The starting design is a 67-residue minibinder that sets its first two helices and the loop preceding them against a glutaredoxin domain-containing protein from Mucorales.

Target sequence: MAQVQELVEKIINENKVAVFSKSYCPYCKRAKDVLKKLGVEFFVIELDNEANGAAIQDYLQQKTGQRTVPNIFINQKHIGGCDDLLSAERSGALQKALA

Starting design: SSLLEFFDEDFLRETVEKFINKGMSLEEIIEKFKEFFLDYADDGEIDEEELEELLKRIRDVYEELAN

In silico complex, binder last:
Amino acid sequence: MAQVQELVEKIINENKVAVFSKSYCPYCKRAKDVLKKLGVEFFVIELDNEANGAAIQDYLQQKTGQRTVPNIFINQKHIGGCDDLLSAERSGALQKALA
Amino acid sequence: SSLLEFFDEDFLRETVEKFINKGMSLEEIIEKFKEFFLDYADDGEIDEEELEELLKRIRDVYEELAN
């Protein structure tokens, strides 16, 4: 847990946009496509390729209340999943957060 | 029924092909998808029938790509 906590917090703190993802998740692809369209640099970790991927999901659930992917952070703030990202884009909140 | 809509045929084909190219067996691919759906099973939001239909589609795609 401590190693996973350090890793997750490092990813969130060192990257303006951090996406916790699974490579076979269609909503993860959709979220990444939105960020690519906006021209935003973002960090992705594919949890299905990580030996400690399940532990990372457990920590994210503890930290945010969300275990599902995509799990998205912008400016160290938890945005949520794909629907939350799309909602923030529609409202202009995403653009403001990225500014 | 709504979860099957996440996995359109083109996405499944692309995904299964990637797993085959990594050397995964059909059984390993199926277990990976079962693990994914555990995250969505908490309230009974995932029907066993929906899971079995997805696994059938994965098997069908695997057979097409393996031939």

Every structure and every effect on binding described here is a computed prediction, not a measurement.

The binder's F11, T15, F19, K32, F33 and F36 gather around Y24, a tyrosine in a target loop. Binder F6 and F7 rest on target P26, with F6 also reaching Y27. From the second helix, D39 forms salt bridges with target K22 and R67, while Y40 lies against target T68 and hydrogen-bonds to the backbone of V69. All substitutions are in the binder, and each variant is compared with the baseline, the best design so far.

Besides its salt bridges, binder D39 makes a hydrogen bond to target Q57. If D39Y were made, would predicted binding suffer?

Prediction: Yes, it would suffer. The variant cannot be placed reliably on the target, so its contacts are unknown. Tyrosine probably serves poorly because it removes a negative charge beside two positive side chains.

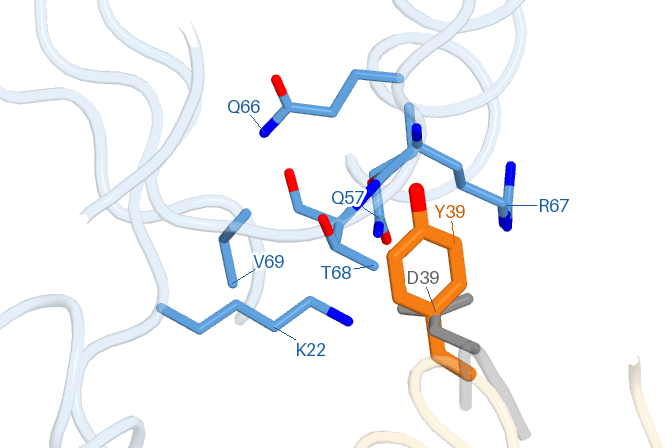
D39Y laid onto the earlier design's pose, with the old side chain gray, the new one orange and target residues including K22, Q57 and R67 blue. In every panel, a dashed line is a polar contact in that particular model; the description keeps to bonds found in a majority of the models.

K56, in the binder's third helix, has no lasting contact with the target. Can the K56Q variant be expected to out-bind the baseline?

Prediction: No, it ties. Its placement is uncertain, though a tie is reasonable for a position away from the interface. The starting design remains the baseline.

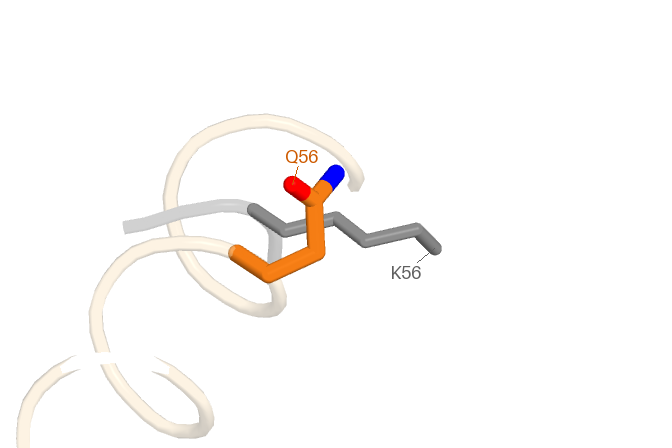
K56Q, with no target residue near enough to draw.

F36, in the binder's second helix, lies against target Y24 and C25. Would you tell me whether the F36L variant is predicted to bind more tightly or more loosely than the baseline?

Prediction: Far more tightly. Leucine keeps both contacts, while binder F6 leaves target P26 and picks up L86. A smaller, branched hydrocarbon may fit this spot more comfortably than a rigid ring. F36L is carried forward.

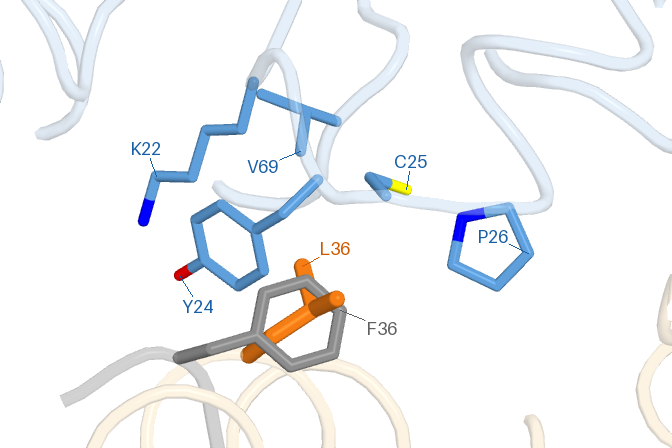
F36L among target K22, Y24, C25, P26 and V69.

Binder K32, also in the second helix, touches target Y24 and hydrogen-bonds to it through its own backbone. Is K32I favourable or unfavourable for predicted binding?

Prediction: Strongly unfavourable on this baseline. No dependable arrangement of the complex emerges, so there are no contacts to explain the drop. Lysine stays.

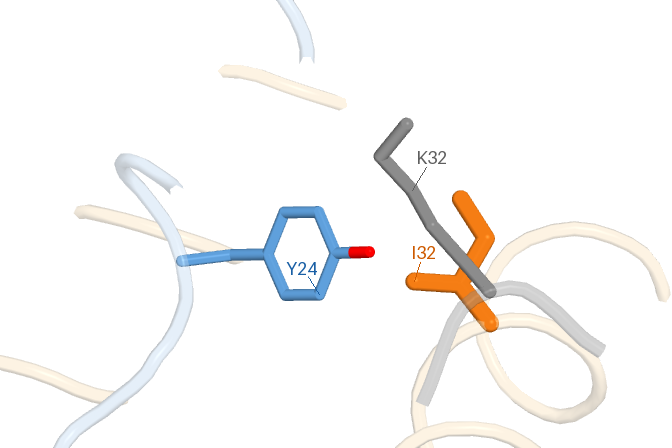
K32I beside target Y24.

T15, in the binder's first helix, also touches target Y24. If T15Q were made, would modelled binding suffer?

Prediction: No, it would actually improve. Glutamine still meets Y24, and binder F6 loses its contact with target L86. The longer side chain may settle better against the tyrosine, but no new hydrogen bond appears to account for the gain. T15Q joins F36L in the baseline.

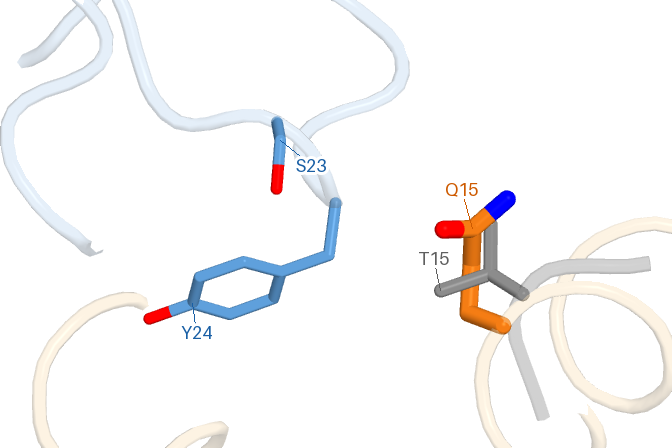
T15Q beside target S23 and Y24.

Binder F33 leans on target Y24 from the second helix. Can the F33Y variant out-bind the baseline in the computation?

Prediction: No, it ties. Tyrosine keeps the contact and adds a hydrogen bond to the backbone of Y24. Elsewhere, binder F6 regains target L86, and binder E45 comes near the similarly negative target D83. The new bond may only repay the cost of taking a hydroxyl out of water. F33 stays.

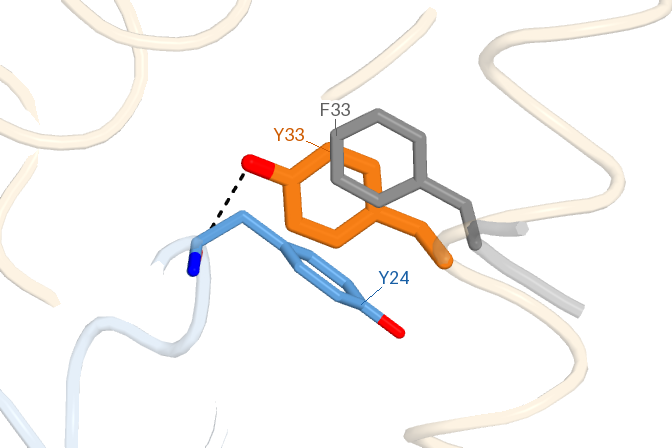
F33Y next to target Y24.

In the current baseline, F6 in the binder's opening loop covers target P26, Y27 and R30. Would you expect the F6A variant to bind more tightly or more loosely?

Prediction: More tightly than the baseline. Alanine retains P26 and Y27 but no longer reaches R30. Touching more residues is not always better, and a methyl group may let the loop sit more easily. F6A is carried forward with the earlier two substitutions.

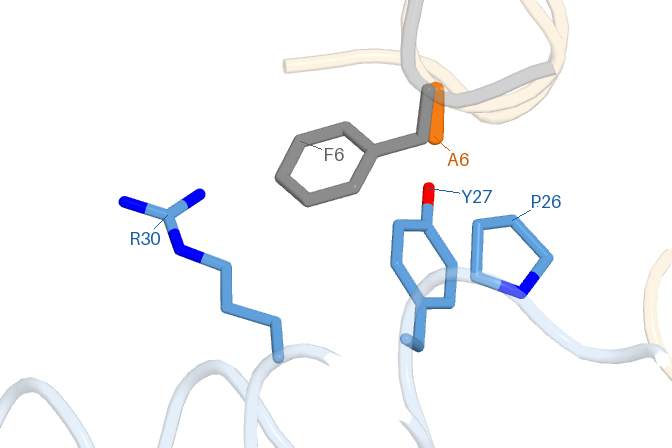
F6A against target P26, Y27 and R30.

With alanine at position 6, binder F33 still rests on target Y24. Is F33Y favourable or unfavourable for predicted binding in this setting?

Prediction: Strongly unfavourable. Tyrosine again touches Y24 and bonds to its backbone, and binder S2 gains a hydrogen bond to target D83. However, binder A6 loses target P26, and binder E45 loses the hydrogen bond and packing it has with target Y27 in this baseline. Accommodating the hydroxyl may shift the binder, at a cost that depends on the surrounding sequence.

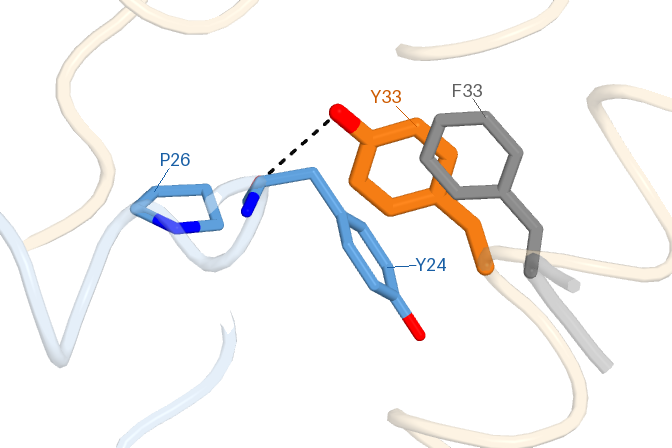
F33Y with target Y24 and P26.

Y40, in the binder's second helix, contacts target Y27 and T68 and hydrogen-bonds to the backbone of V69. If Y40M were made, would predicted binding suffer?

Prediction: Yes, it would. Methionine keeps only Y27, and binder E45 parts from that same target residue. Tyrosine likely suits the site because its ring supplies a broad surface while holding out a hydroxyl, which methionine lacks, toward the target backbone.

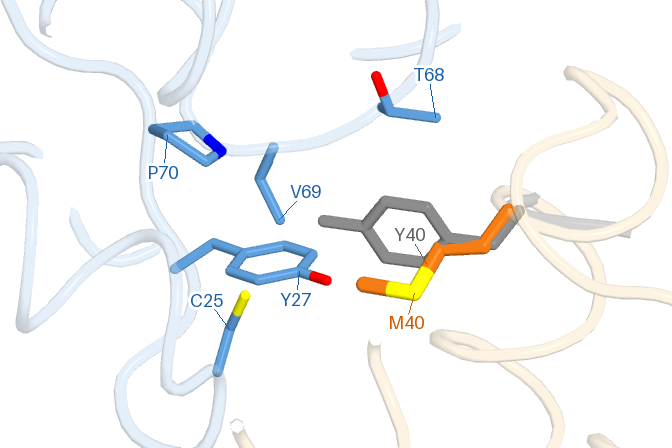
Y40M among target residues including Y27, T68 and V69.

Binder K32 now touches target D48 and forms a salt bridge with it, in addition to its contacts with Y24. Can K32I be expected to out-bind this baseline?

Prediction: No, it ties. Isoleucine gives up D48 but preserves the packing and backbone hydrogen bond with Y24, suggesting that the salt bridge adds little. A substitution that was very costly before T15Q and F6A is now neutral, for reasons the contacts leave unclear. K32 is retained.

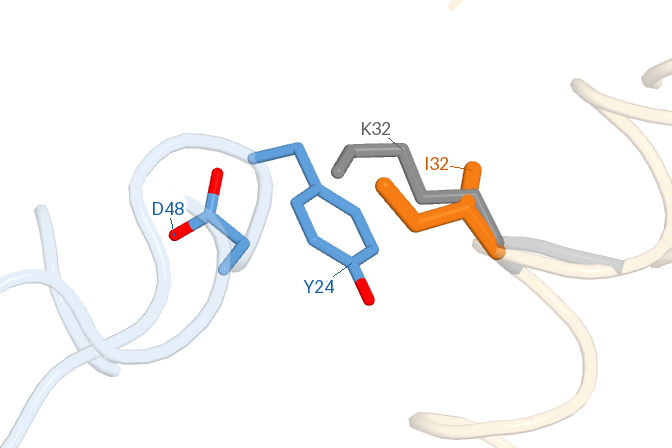
K32I with target Y24 and D48.

S2, in the binder's opening loop, only grazes target Y27. Could you tell me whether the S2F variant is predicted to bind more tightly or more loosely than the baseline?

Prediction: More loosely. Phenylalanine makes no more than the same glancing contact. The contacts offer no clear cause, though a large hydrophobic group left mostly in water could be a liability.

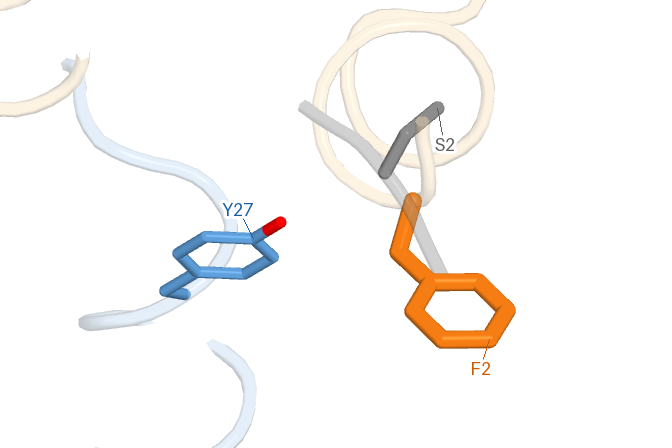
S2F near target Y27.

F11, in the binder's first helix, spans target Y24, C25, P26 and K29. Is F11D favourable or unfavourable for computed binding?

Prediction: Unfavourable, by a large margin. Aspartate touches only K29, with which it forms a salt bridge. Binder F7 gains target Y27, but binder A6 loses target P26 and binder E45 loses target Y27. A charge pair apparently cannot replace a ring covering this largely nonpolar patch.

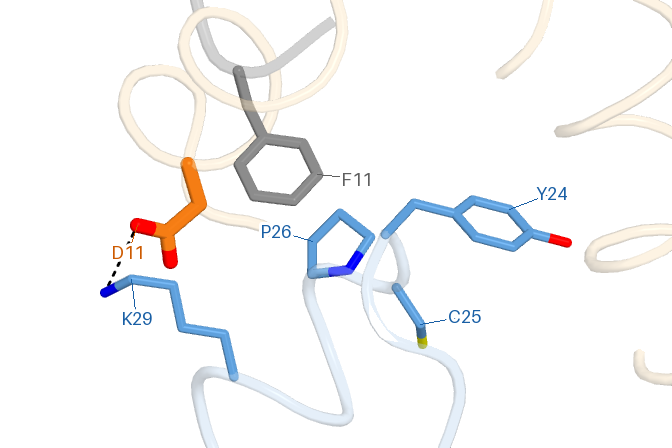
F11D facing target Y24, C25, P26 and K29.

E35, in the binder's second helix, just brushes target K22 and Y24. If E35W were made, would predicted binding suffer?

Prediction: No, it would hold steady. Tryptophan spreads over target K22, L47, D48, G53 and A54, hydrogen-bonds to Q57, and bonds through its backbone to K22. Why all this brings no gain is unclear, though covering polar groups may cost as much as the packing earns. The baseline is unchanged.

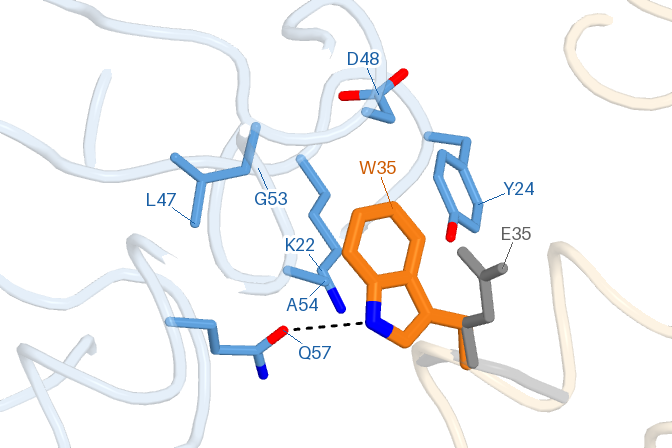
E35W among target residues including K22, L47, D48 and Q57.

Binder D39 now lies against target R67, forms a salt bridge with it and hydrogen-bonds to target Q57. Can the D39Q variant be expected to out-bind the baseline?

Prediction: No, it falls far short. Glutamine trades those partners for target T68, while binder Y40 and D43 both lose T68 and binder L3 loses its backbone hydrogen bond to target Y27. Together with D39Y, this suggests that the site needs a short, negatively charged side chain, and that polarity alone is insufficient.

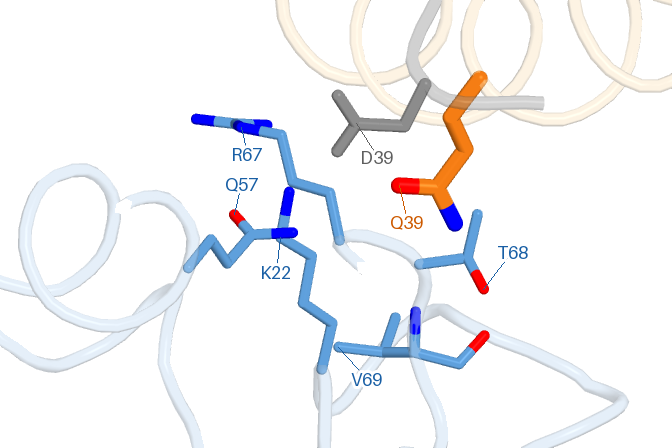
D39Q with target residues including Q57, R67 and T68.

L3, in the binder's opening loop, rests on target Y27 and hydrogen-bonds to it through its own backbone. Would you expect the L3F variant to bind more tightly or more loosely than the baseline?

Prediction: More loosely, unfortunately. Phenylalanine still touches Y27, but the backbone bond disappears, as do binder E45's contacts with that tyrosine. The ring may disturb the way both binder residues approach it.

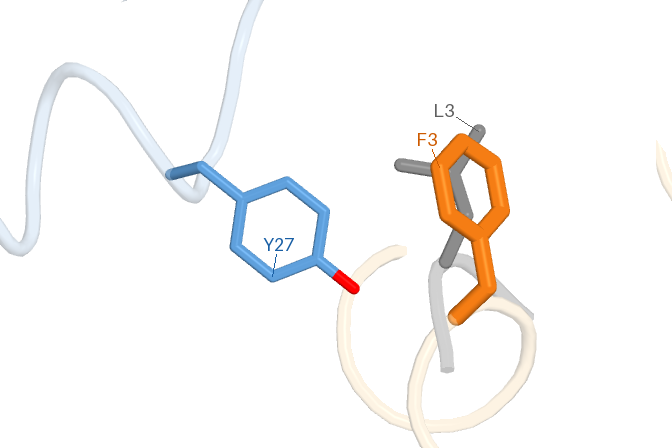
L3F beside target Y27.

The baseline therefore keeps L3, with its packing and backbone bond to target Y27. Is L3W favourable or unfavourable for predicted binding?

Prediction: Unfavourable. Tryptophan reaches target P26 as well as Y27, yet it too loses the backbone bond. Binder E45 comes away from target Y27, and binder D43 from target T68. Both aromatic replacements seem too bulky for the arrangement that leucine allows.

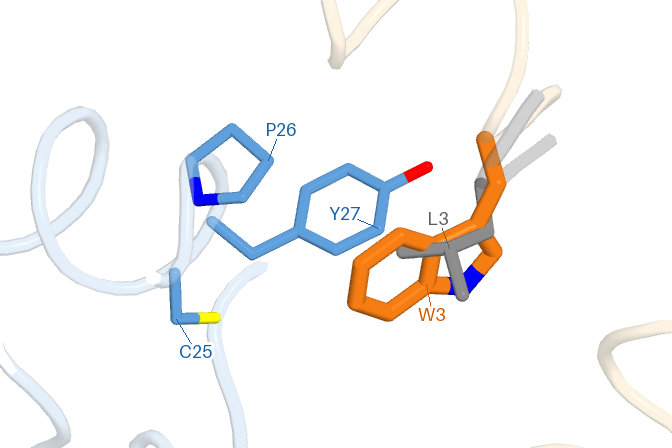
L3W near target C25, P26 and Y27.

L36, in the binder's second helix, sits against target Y24 and C25. If L36E were made, would modelled binding suffer?

Prediction: Yes, severely. Glutamate keeps Y24 and forms a salt bridge with target K22, but both it and binder F11 lose target C25. Binder E45 also stops packing against target Y27. Comparing phenylalanine, leucine and glutamate suggests that this position needs moderate size and nonpolar character together.

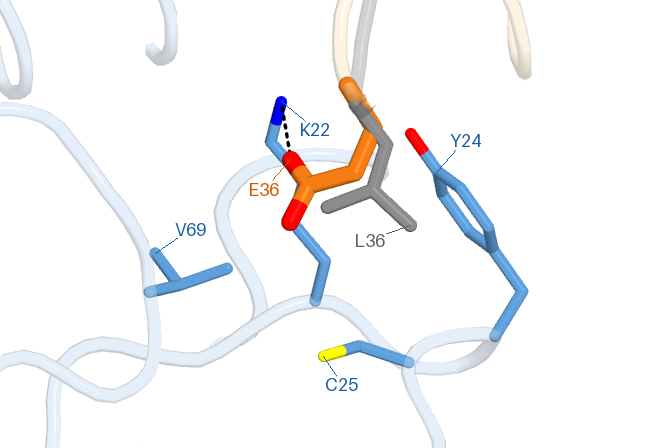
L36E among target K22, Y24, C25 and V69.

Binder E35 remains at the fringe of target K22 and Y24. Can the charge-reversed E35R variant out-bind the baseline in the computation?

Prediction: No, it ties. Arginine only skims K22. With an acid, a base and a large aromatic all faring alike, this position appears to have little influence. E35 stays.

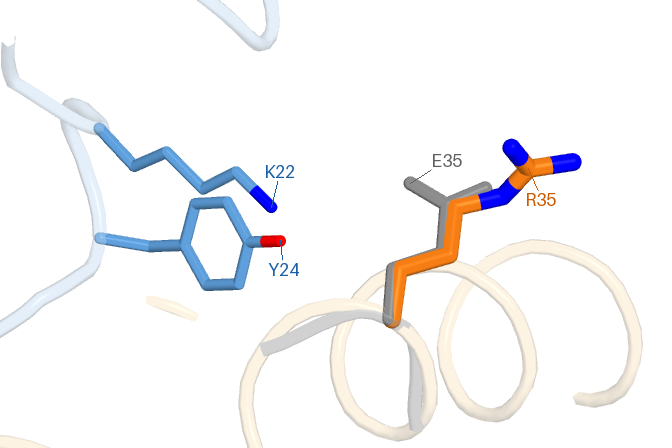
E35R near target K22 and Y24.

F7, in the binder's opening loop, lies on target P26. Would you tell me whether the F7A variant is predicted to bind more tightly or more loosely than the baseline?

Prediction: More loosely. Alanine scarcely reaches P26, binder A6 loses that proline too, and binder E45 separates from target Y27. Unlike the ring removed from position 6, this one probably anchors the loop, as aromatic faces often pair well with proline.

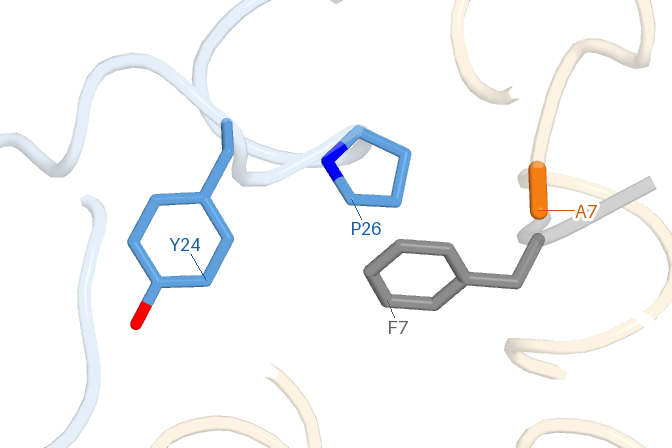
F7A with target Y24 and P26.

The best design overall carries F36L, T15Q and F6A. It is predicted to bind far better than the starting design, and its interface is modelled with confidence.

Final design: SSLLEAFDEDFLREQVEKFINKGMSLEEIIEKFKELFLDYADDGEIDEEELEELLKRIRDVYEELAN

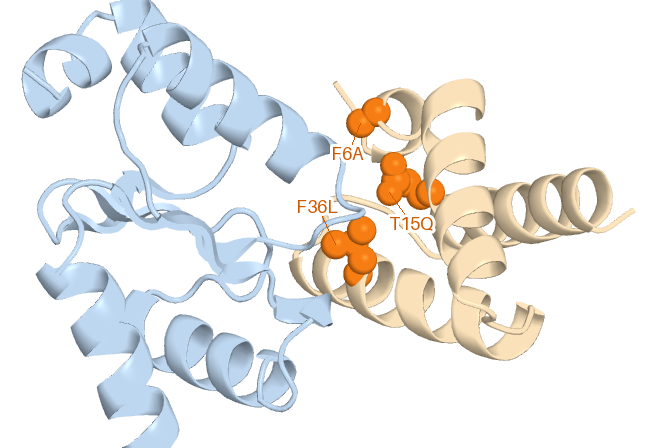
The whole final complex, with the target pale blue, the binder pale orange and the side chains changed by F6A, T15Q and F36L as orange spheres.

The predictions favour a binder that surrounds target Y24, C25 and P26 with mostly nonpolar side chains: phenylalanine at binder positions 7, 11 and 33, and leucine at 36. Glutamine is preferred to threonine at 15, and binder F19 and K32 complete the enclosure, although F19 is untested. Nearby, they favour aspartate at 39, facing target R67 and Q57, and tyrosine at 40, reaching the backbone of target V69. Around target Y27, modest side chains do best, with leucine at binder position 3 and alanine at 6. Many poorer variants also lose binder E45's hold on Y27, though no substitution tests its importance directly.

The predictions argue against aromatic bulk at binder positions 2, 3 and 6, an added hydroxyl at 33, loss of the charge at 39, and acids at 11 or 36, even when these form salt bridges. Positions 35 and 56 tolerate the substitutions tried without benefiting. As modelled, this target rewards a well-fitted nonpolar patch with a few precisely placed polar partners beside it.